# Side-chain swaps in a minibinder against ribosomal protein bS6

The target is the small ribosomal subunit protein bS6 from Chloroflexota.

Target sequence: MVSNYELIFIVHPSVSDEELAGEITKVSDLVAKLGGSTSEVTQWGRKKLAYPIKKSNEGNYVLAKIDLNPTKIGEFDSSLKMSNTVLRHLIVNPNN

Starting binder: MEIYFSGIESPEEEFKMFIQMMYPILIYRLDGNKEPSPYEEKYIKEKAKEYYKDYLKQKKERQ

This is the structural model for those sequences.
């Protein structure tokens, strides 16, 4: 069983726009490793942060749709927290 | 509703970051990157605050 999740994550601005595709692939591979799939990836671009994170006032926002078993979402959340390049992430299940 | 958010700053900073990150999700639901009208903007801000209240409830229950 999979649930549909919406993910937004913010990448440190030291990651170039060219390198950003690699970071998106890393997130997508993590989802796949957990048995899910990623779709509808939208790069929102660089935006000012509400407050500085890791000495940066901006970040590169990426939105994606994730299909993943609810029993795996906690592991996915934890893995994103361990990333050195993903500053913040937000995961929402819209079906409730 | 399930919400996972990596914000662990002060309550004020957590709120601000949550709203800022919830905003693109809500705009995307209105058909992509389209610039919202003033009325849509108000709705999105209020909806984002509702999500934040749900998040706080879930966070408390998880601890």
């Amino acid at each position: 069983m999979v649930s549909n999740y919406e993910l937004i994550f913010i990448v440190h601005p030291s990651v170039s726009d060219e390198e950003l595709a690699g970071e998106i692939t890393k997130v997508s591979d993590l989802v796949a490793k957990l048995g899910g799939s990623t779709s509808e990836v939208t790069q929102w671009g660089r935006k000012k942060l509400a407050y500085p994170i890791k000495k940066s006032n901006e970040g590169n926002y990426v939105l994606a749709k994730i299909d993943l078993n609810p029993t795996k979402i906690g592991e996915f959340d934890s893995s994103l927290k361990m990333s050195n390049t993903v500053l913040r992430h937000l995961i929402v299940n819209p079906n409730n | 509703m399930e919400i996972y958010f990596s914000g662990i700053e002060s309550p004020e900073e957590e709120f601000k970051m949550f709203i800022q990150m919830m905003y693109p999700i809500l705009i995307y639901r209105l058909d992509g990157n389209k610039e919202p009208s003033p009325y849509e903007e108000k709705y999105i801000k209020e909806k984002a605050k509702e999500y934040y209240k749900d998040y706080l409830k879930q966070k408390k229950e998880r601890q």

All structures and binding effects described here, however plausible, are predicted rather than measured.

## 1. E2N/E9W

In the binder's loops, E2 hydrogen-bonds to target Y5, while E9 touches target Y51 and forms a salt bridge with target R88. Following E2N/E9W, predicted binding is essentially unaltered, and the starting binder remains the working design. N2 keeps a backbone bond to target N93 and trades Y5 for N96, while W9 finds no lasting partner. The salt bridge therefore seems dispensable.

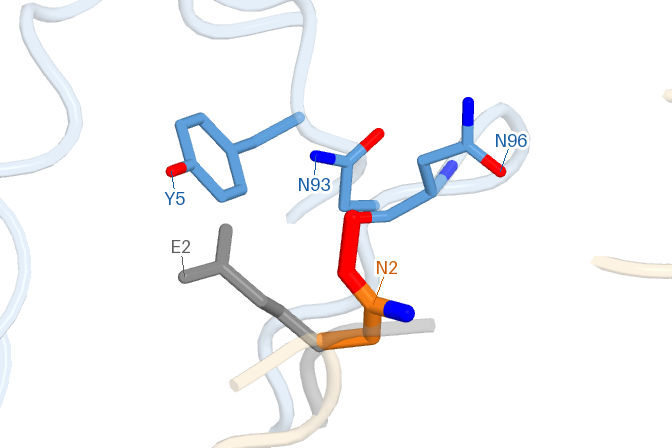
E2N near target Y5, N93 and N96, with the old side chain gray, the new one orange and target residues blue. These views use one predicted model apiece and draw its polar contacts as dashes; the discussion ignores those that don't recur across predictions.

## 2. Y4R/F5M/G7D/M21L

On the binder's strand, Y4 lies against target I73, D77 and I91, and F5 against L90. Binder G7 grazes target R88, and M21, in the first helix, rests on target I8, I10 and R88–L90. The variant shows better predicted binding and becomes the working design.

R4 keeps the backbone bond to target I91, M5 still covers target L90, and L21 retains most of methionine's contacts. D7 adds a salt bridge to target K81, a plausible source of the gain, although no swap is isolated.

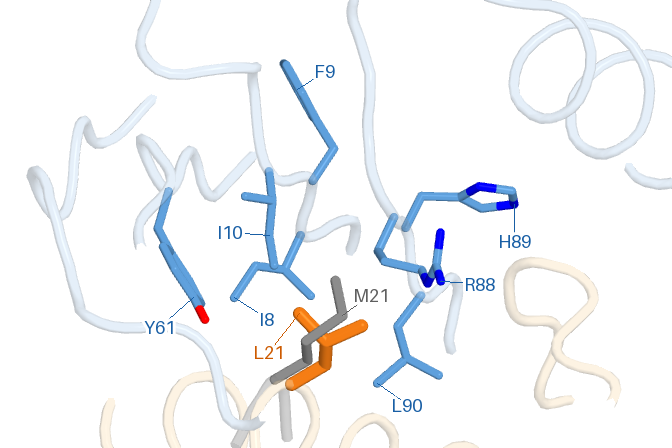
M21L among target I8, I10, H89 and L90.

## 3. M1S/N33P

Binder M1 touches target V92 and P94, whereas loop residue N33 has no stable partner. In a word, the prediction for M1S/N33P is "better", and both swaps are carried forward. S1 meets target N96 and P33 lies against target W44. Proline may stiffen its loop while offering the indole a nonpolar surface, but either swap could be responsible.

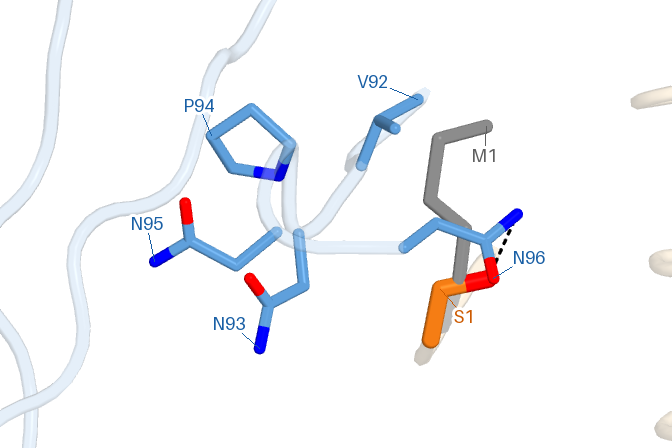
M1S beside target V92, P94 and N96.

## 4. I3S/E13R/L21N/R29I

Binder I3 brushes target L90–V92. Along the first helix, E13 contacts target Y51, L21 sits among target I8, I10, Y61, H89 and L90, and R29 pairs with target E6. Our model suggests that these swaps severely hinder recognition, and they are discarded. No reliable complex emerges, so causes are conjectural: a polar amide in L21's largely hydrophobic site and a lost salt bridge could both be costly.

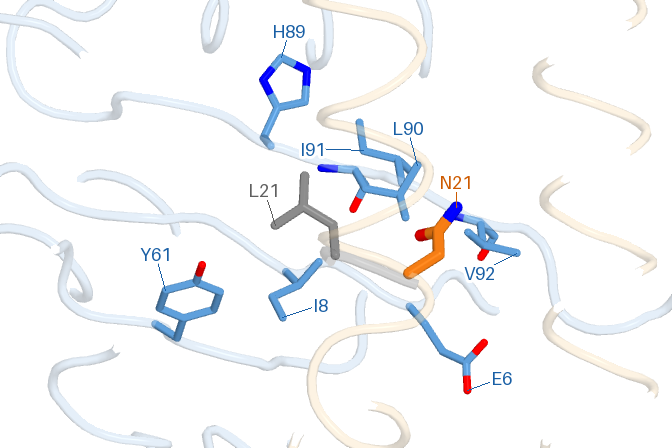
L21N overlaid on the working design's pose, near target I8, Y61 and L90.

## 5. D7E/E13F/M17I/M22Y

Binder D7 pairs with target K81. The helical residues E13 and M17 touch target Y51, M17 also reaches R88, and M22 covers target L90 and V92. Following these swaps, predicted binding is greatly reduced, so the working design stands.

I17 and Y22 keep their predecessors' partners, but E7 and F13 scarcely reach theirs, and binder S6 loses a hydrogen bond to target H89. Glutamate's extra methylene may misplace the charge that paired with K81.

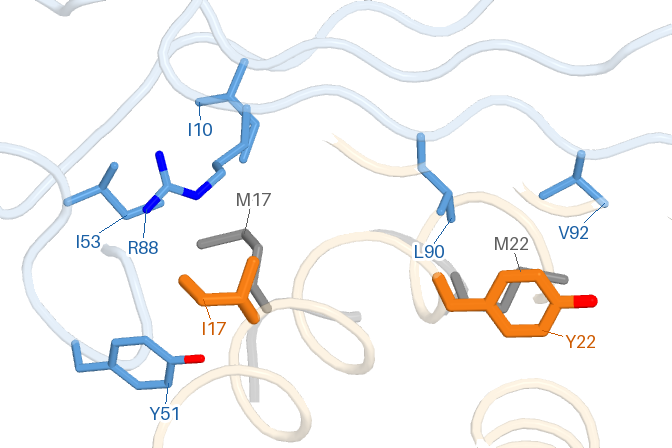
M17I and M22Y near target Y51, R88, L90 and V92.

## 6. E2K/M5E

Binder E2 hydrogen-bonds to target Y5 and N93, and M5 lies on target L90. The E2K/M5E variant shows far poorer predicted binding and is dropped. Its placement is uncertain, but a carboxylate against leucine would probably shed water without gaining a partner. The charge reversal at position 2 may contribute.

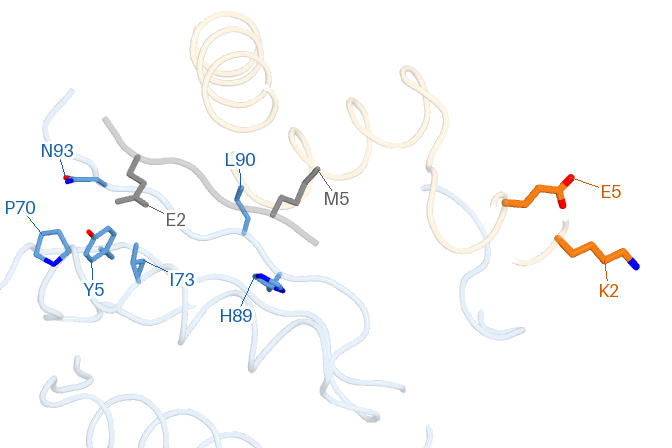
E2K and M5E overlaid on the working design's pose, near target Y5, L90 and N93.

## 7. E2L/E13N/L21F/M22I

Binder E2 and E13 contact target Y5 and Y51 respectively, while L21 and M22 share target L90. Summed up briefly, the predicted outcome is "much worse", and nothing is retained. The mutant cannot be placed with confidence. Phenylalanine may crowd a site that accepts methionine and leucine, although the other swaps cloud this inference.

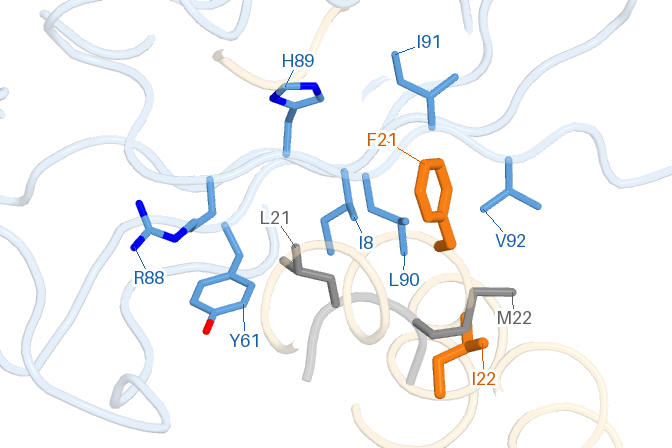
L21F and M22I overlaid on the working design's pose, near target I8, L90 and V92.

## 8. Q20V/Y51W

Binder Q20 hydrogen-bonds to the backbone of target K48 and A50 and to target Y61. The binder's own Y51, in its second helix, touches target V92. Our model suggests that Q20V/Y51W strongly hinders recognition, so it is set aside. No dependable structure results. Valine's side chain cannot hydrogen-bond to Y61, and the bulkier tryptophan might also disturb the binder's packing.

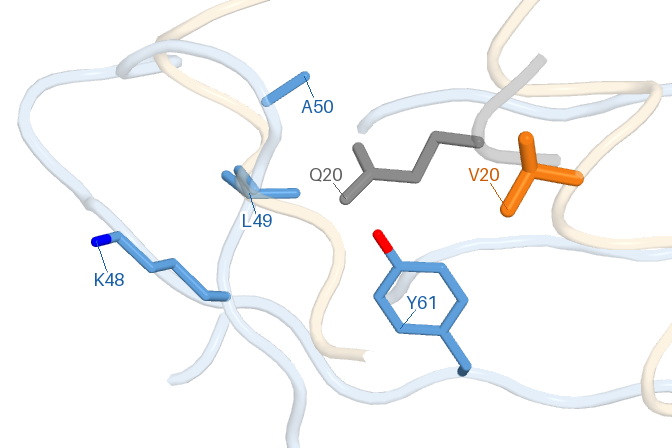
Q20V overlaid on the working design's pose, near target K48, A50 and Y61.

## 9. S6K/D7R/L21Y/D54E

Binder S6 hydrogen-bonds to target H89, D7 pairs with target K81, and L21 occupies the site around target I8 and I10. Binder D54 makes no persistent contact. Following these swaps, computed binding falls sharply, and the working design is kept. The pose is unresolved, but the new positive charges could be repelled by target K81 and R88, and tyrosine may be too large for position 21.

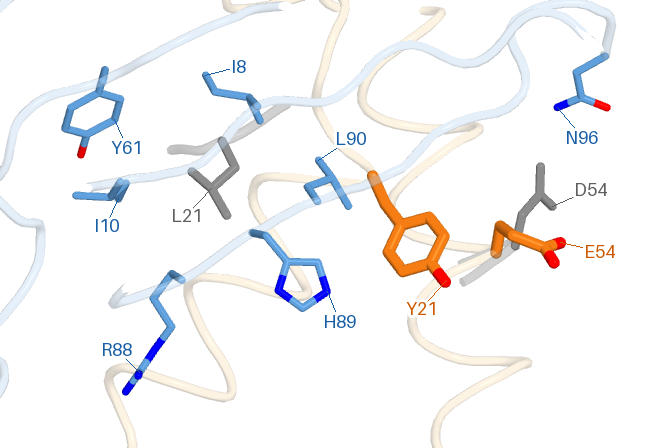
L21Y and D54E overlaid on the working design's pose, with target I8, I10, L90 and N96.

## 10. S1E/Y28H

Binder S1 touches target N96, while the helical Y28 hydrogen-bonds to target E40 and leans on L63 and K65. The S1E/Y28H variant shows much poorer predicted binding and is rejected. Neither new residue holds a contact, and binder E2, E13 and M22 also lose interactions. Histidine is probably too short and polar to replace tyrosine here, though E1 may share the blame.

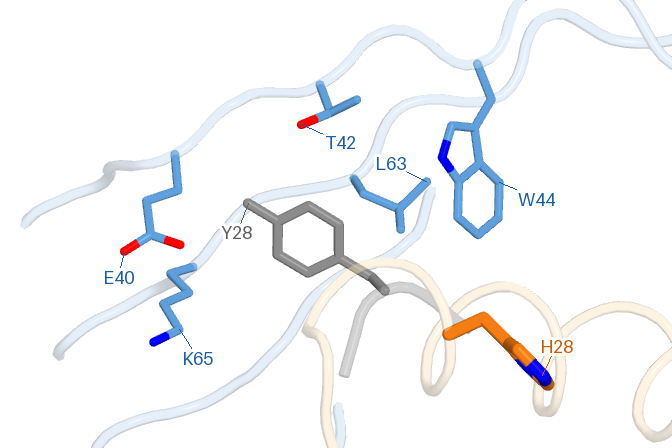
Y28H near target E40, L63 and K65.

## 11. M5Q/D7L

Binder M5 covers target L90, and D7 supplies the counter-charge for target K81. In short, the prediction is "far worse", and neither swap survives. Without a trustworthy pose, chemistry offers the only explanation: a polar group would face leucine and a nonpolar one lysine, plausibly mismatching both sites.

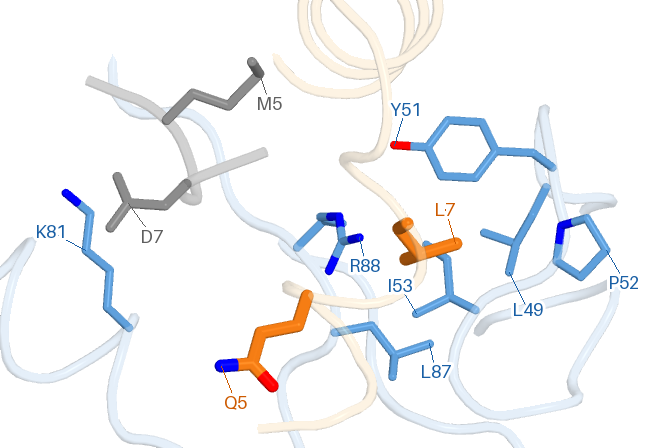
M5Q and D7L overlaid on the working design's pose, with target K81, L87 and R88.

## 12. E2P/M17R

Binder E2 forms a backbone hydrogen bond with target N93, and M17 rests against target Y51 and R88. Our model suggests that E2P/M17R badly hinders recognition, leaving the working design in place. The binding geometry is unclear. Proline lacks an amide hydrogen and could disrupt backbone pairing, while R17 might repel target R88.

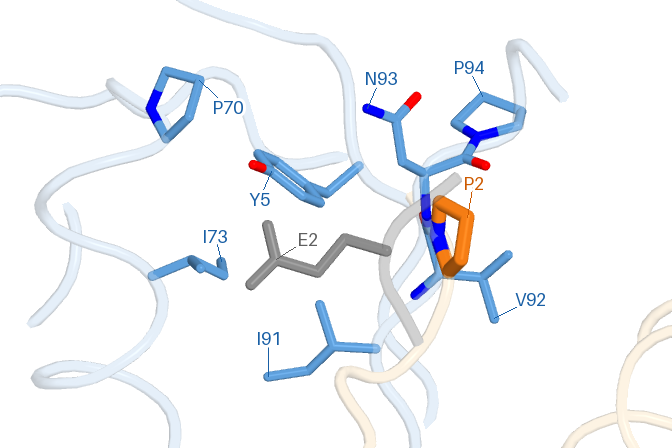
E2P overlaid on the working design's pose, near target Y5, V92 and N93.

## 13. S6E/K16Y/F18I/R29H

Binder S6 bonds to target H89, K16 touches target Y51, F18 contacts target L90, and R29 pairs with target E6. Following these swaps, predicted binding drops steeply, and the mutant is abandoned. No credible arrangement is found. Losing the serine hydroxyl, the phenyl ring or arginine's reach and charge could each matter.

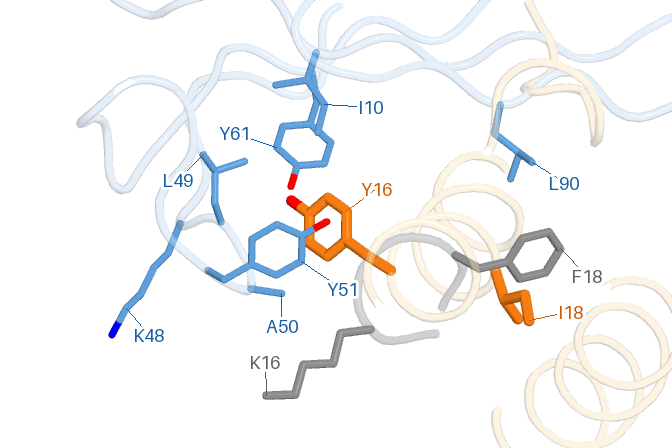
K16Y and F18I overlaid on the working design's pose, near target Y51, Y61 and L90.

## 14. E13L/D54I

Binder E13 lies against target Y51 and bonds to it through the backbone, while D54, in the second helix, has no regular partner. The E13L/D54I variant shows roughly unchanged predicted binding and is not adopted. L13 preserves both interactions, and I54 remains unengaged. Position 13 apparently needs no charge.

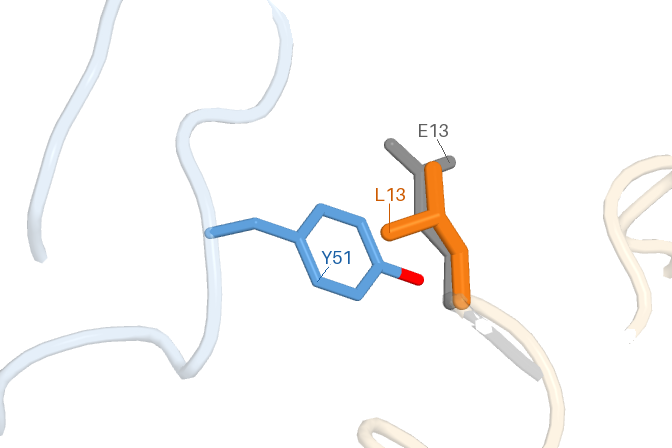
E13L beside target Y51.

## 15. R4W/Q20E

Binder R4 touches target I73 and D77, and Q20 hydrogen-bonds to target K48, A50 and Y61. In a word, the prediction is "neutral", so the working design stays. W4 keeps the backbone pairing and extends its contacts to target G74 and I91, whereas E20 retains only target Y61. A gain and a loss may cancel, or both may be small.

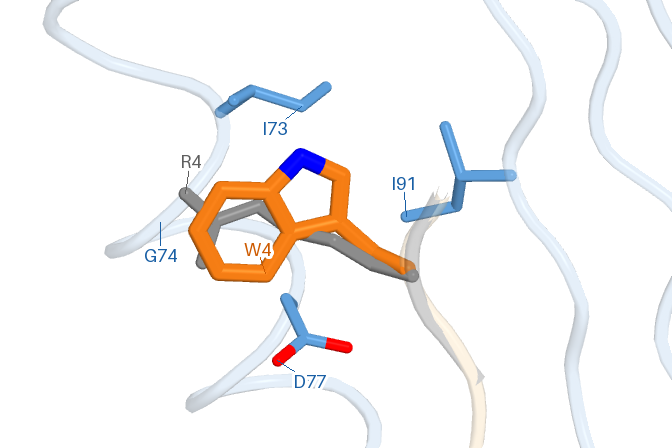
R4W against target I73, G74, D77 and I91.

## 16. Q20D/P24I

Binder Q20 bonds to target Y61 and the K48–A50 loop, while P24, a helical turn away, touches target I8 and W44. Our model suggests that Q20D/P24I enhances recognition, and it becomes the working design.

D20 gives up the bonds to the loop's backbone but keeps target Y61 and forms a salt bridge with target K47. I24 retains proline's partners and adds target K47, Y61 and L63. Fuller packing, a more regular helix and the new charge pair may all contribute.

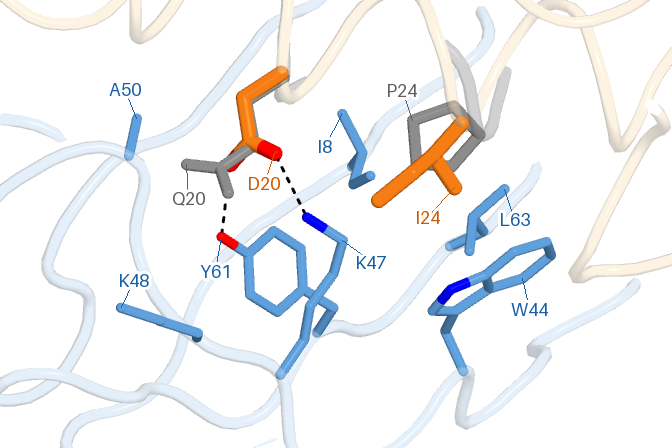
Q20D and P24I among target I8, W44, K47, Y61 and L63.

## What the predictions favor

The best design overall combines Y4R/F5M/G7D/M21L, M1S/N33P and Q20D/P24I. It is predicted to bind far better than the starting binder, through a confidently modelled interface.

Final binder: SEIRMSDIESPEEEFKMFIDLMYIILIYRLDGPKEPSPYEEKYIKEKAKEYYKDYLKQKKERQ

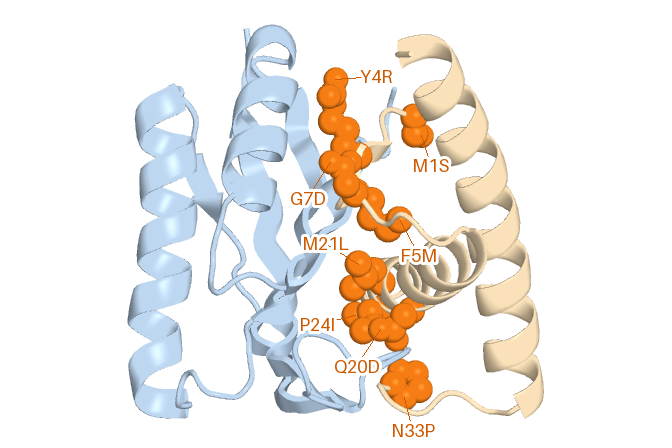
The final complex, with the target pale blue, the binder pale orange and side chains that differ from the start as orange spheres.

The predictions favor a binder whose residues 2, 4 and 6 pair through their backbones with target N93, I91 and H89, and whose helix covers the target's hydrophobic sheet. Nonpolar side chains at binder positions 5, 18 and 22 suit target L90, while leucine at 21 and isoleucines at 24 and 25 suit the surface around target I8.

Around this core, the favored binder residues are aspartates at 7 and 20 for target K81 and K47, arginine at 29 for target E6, serine at 6 for target H89, and tyrosine at 28 for target L63 and its polar neighbors. Binder positions 4, 9 and 54 appear more permissive, and 13 accepts leucine.

Because every mutant combines swaps, the warnings are provisional. The predictions argue against polar residues at binder position 5, aromatic or polar ones at 21, replacing D7, removing hydrogen bonding at 20, and adding positive charge near target K81 and R88.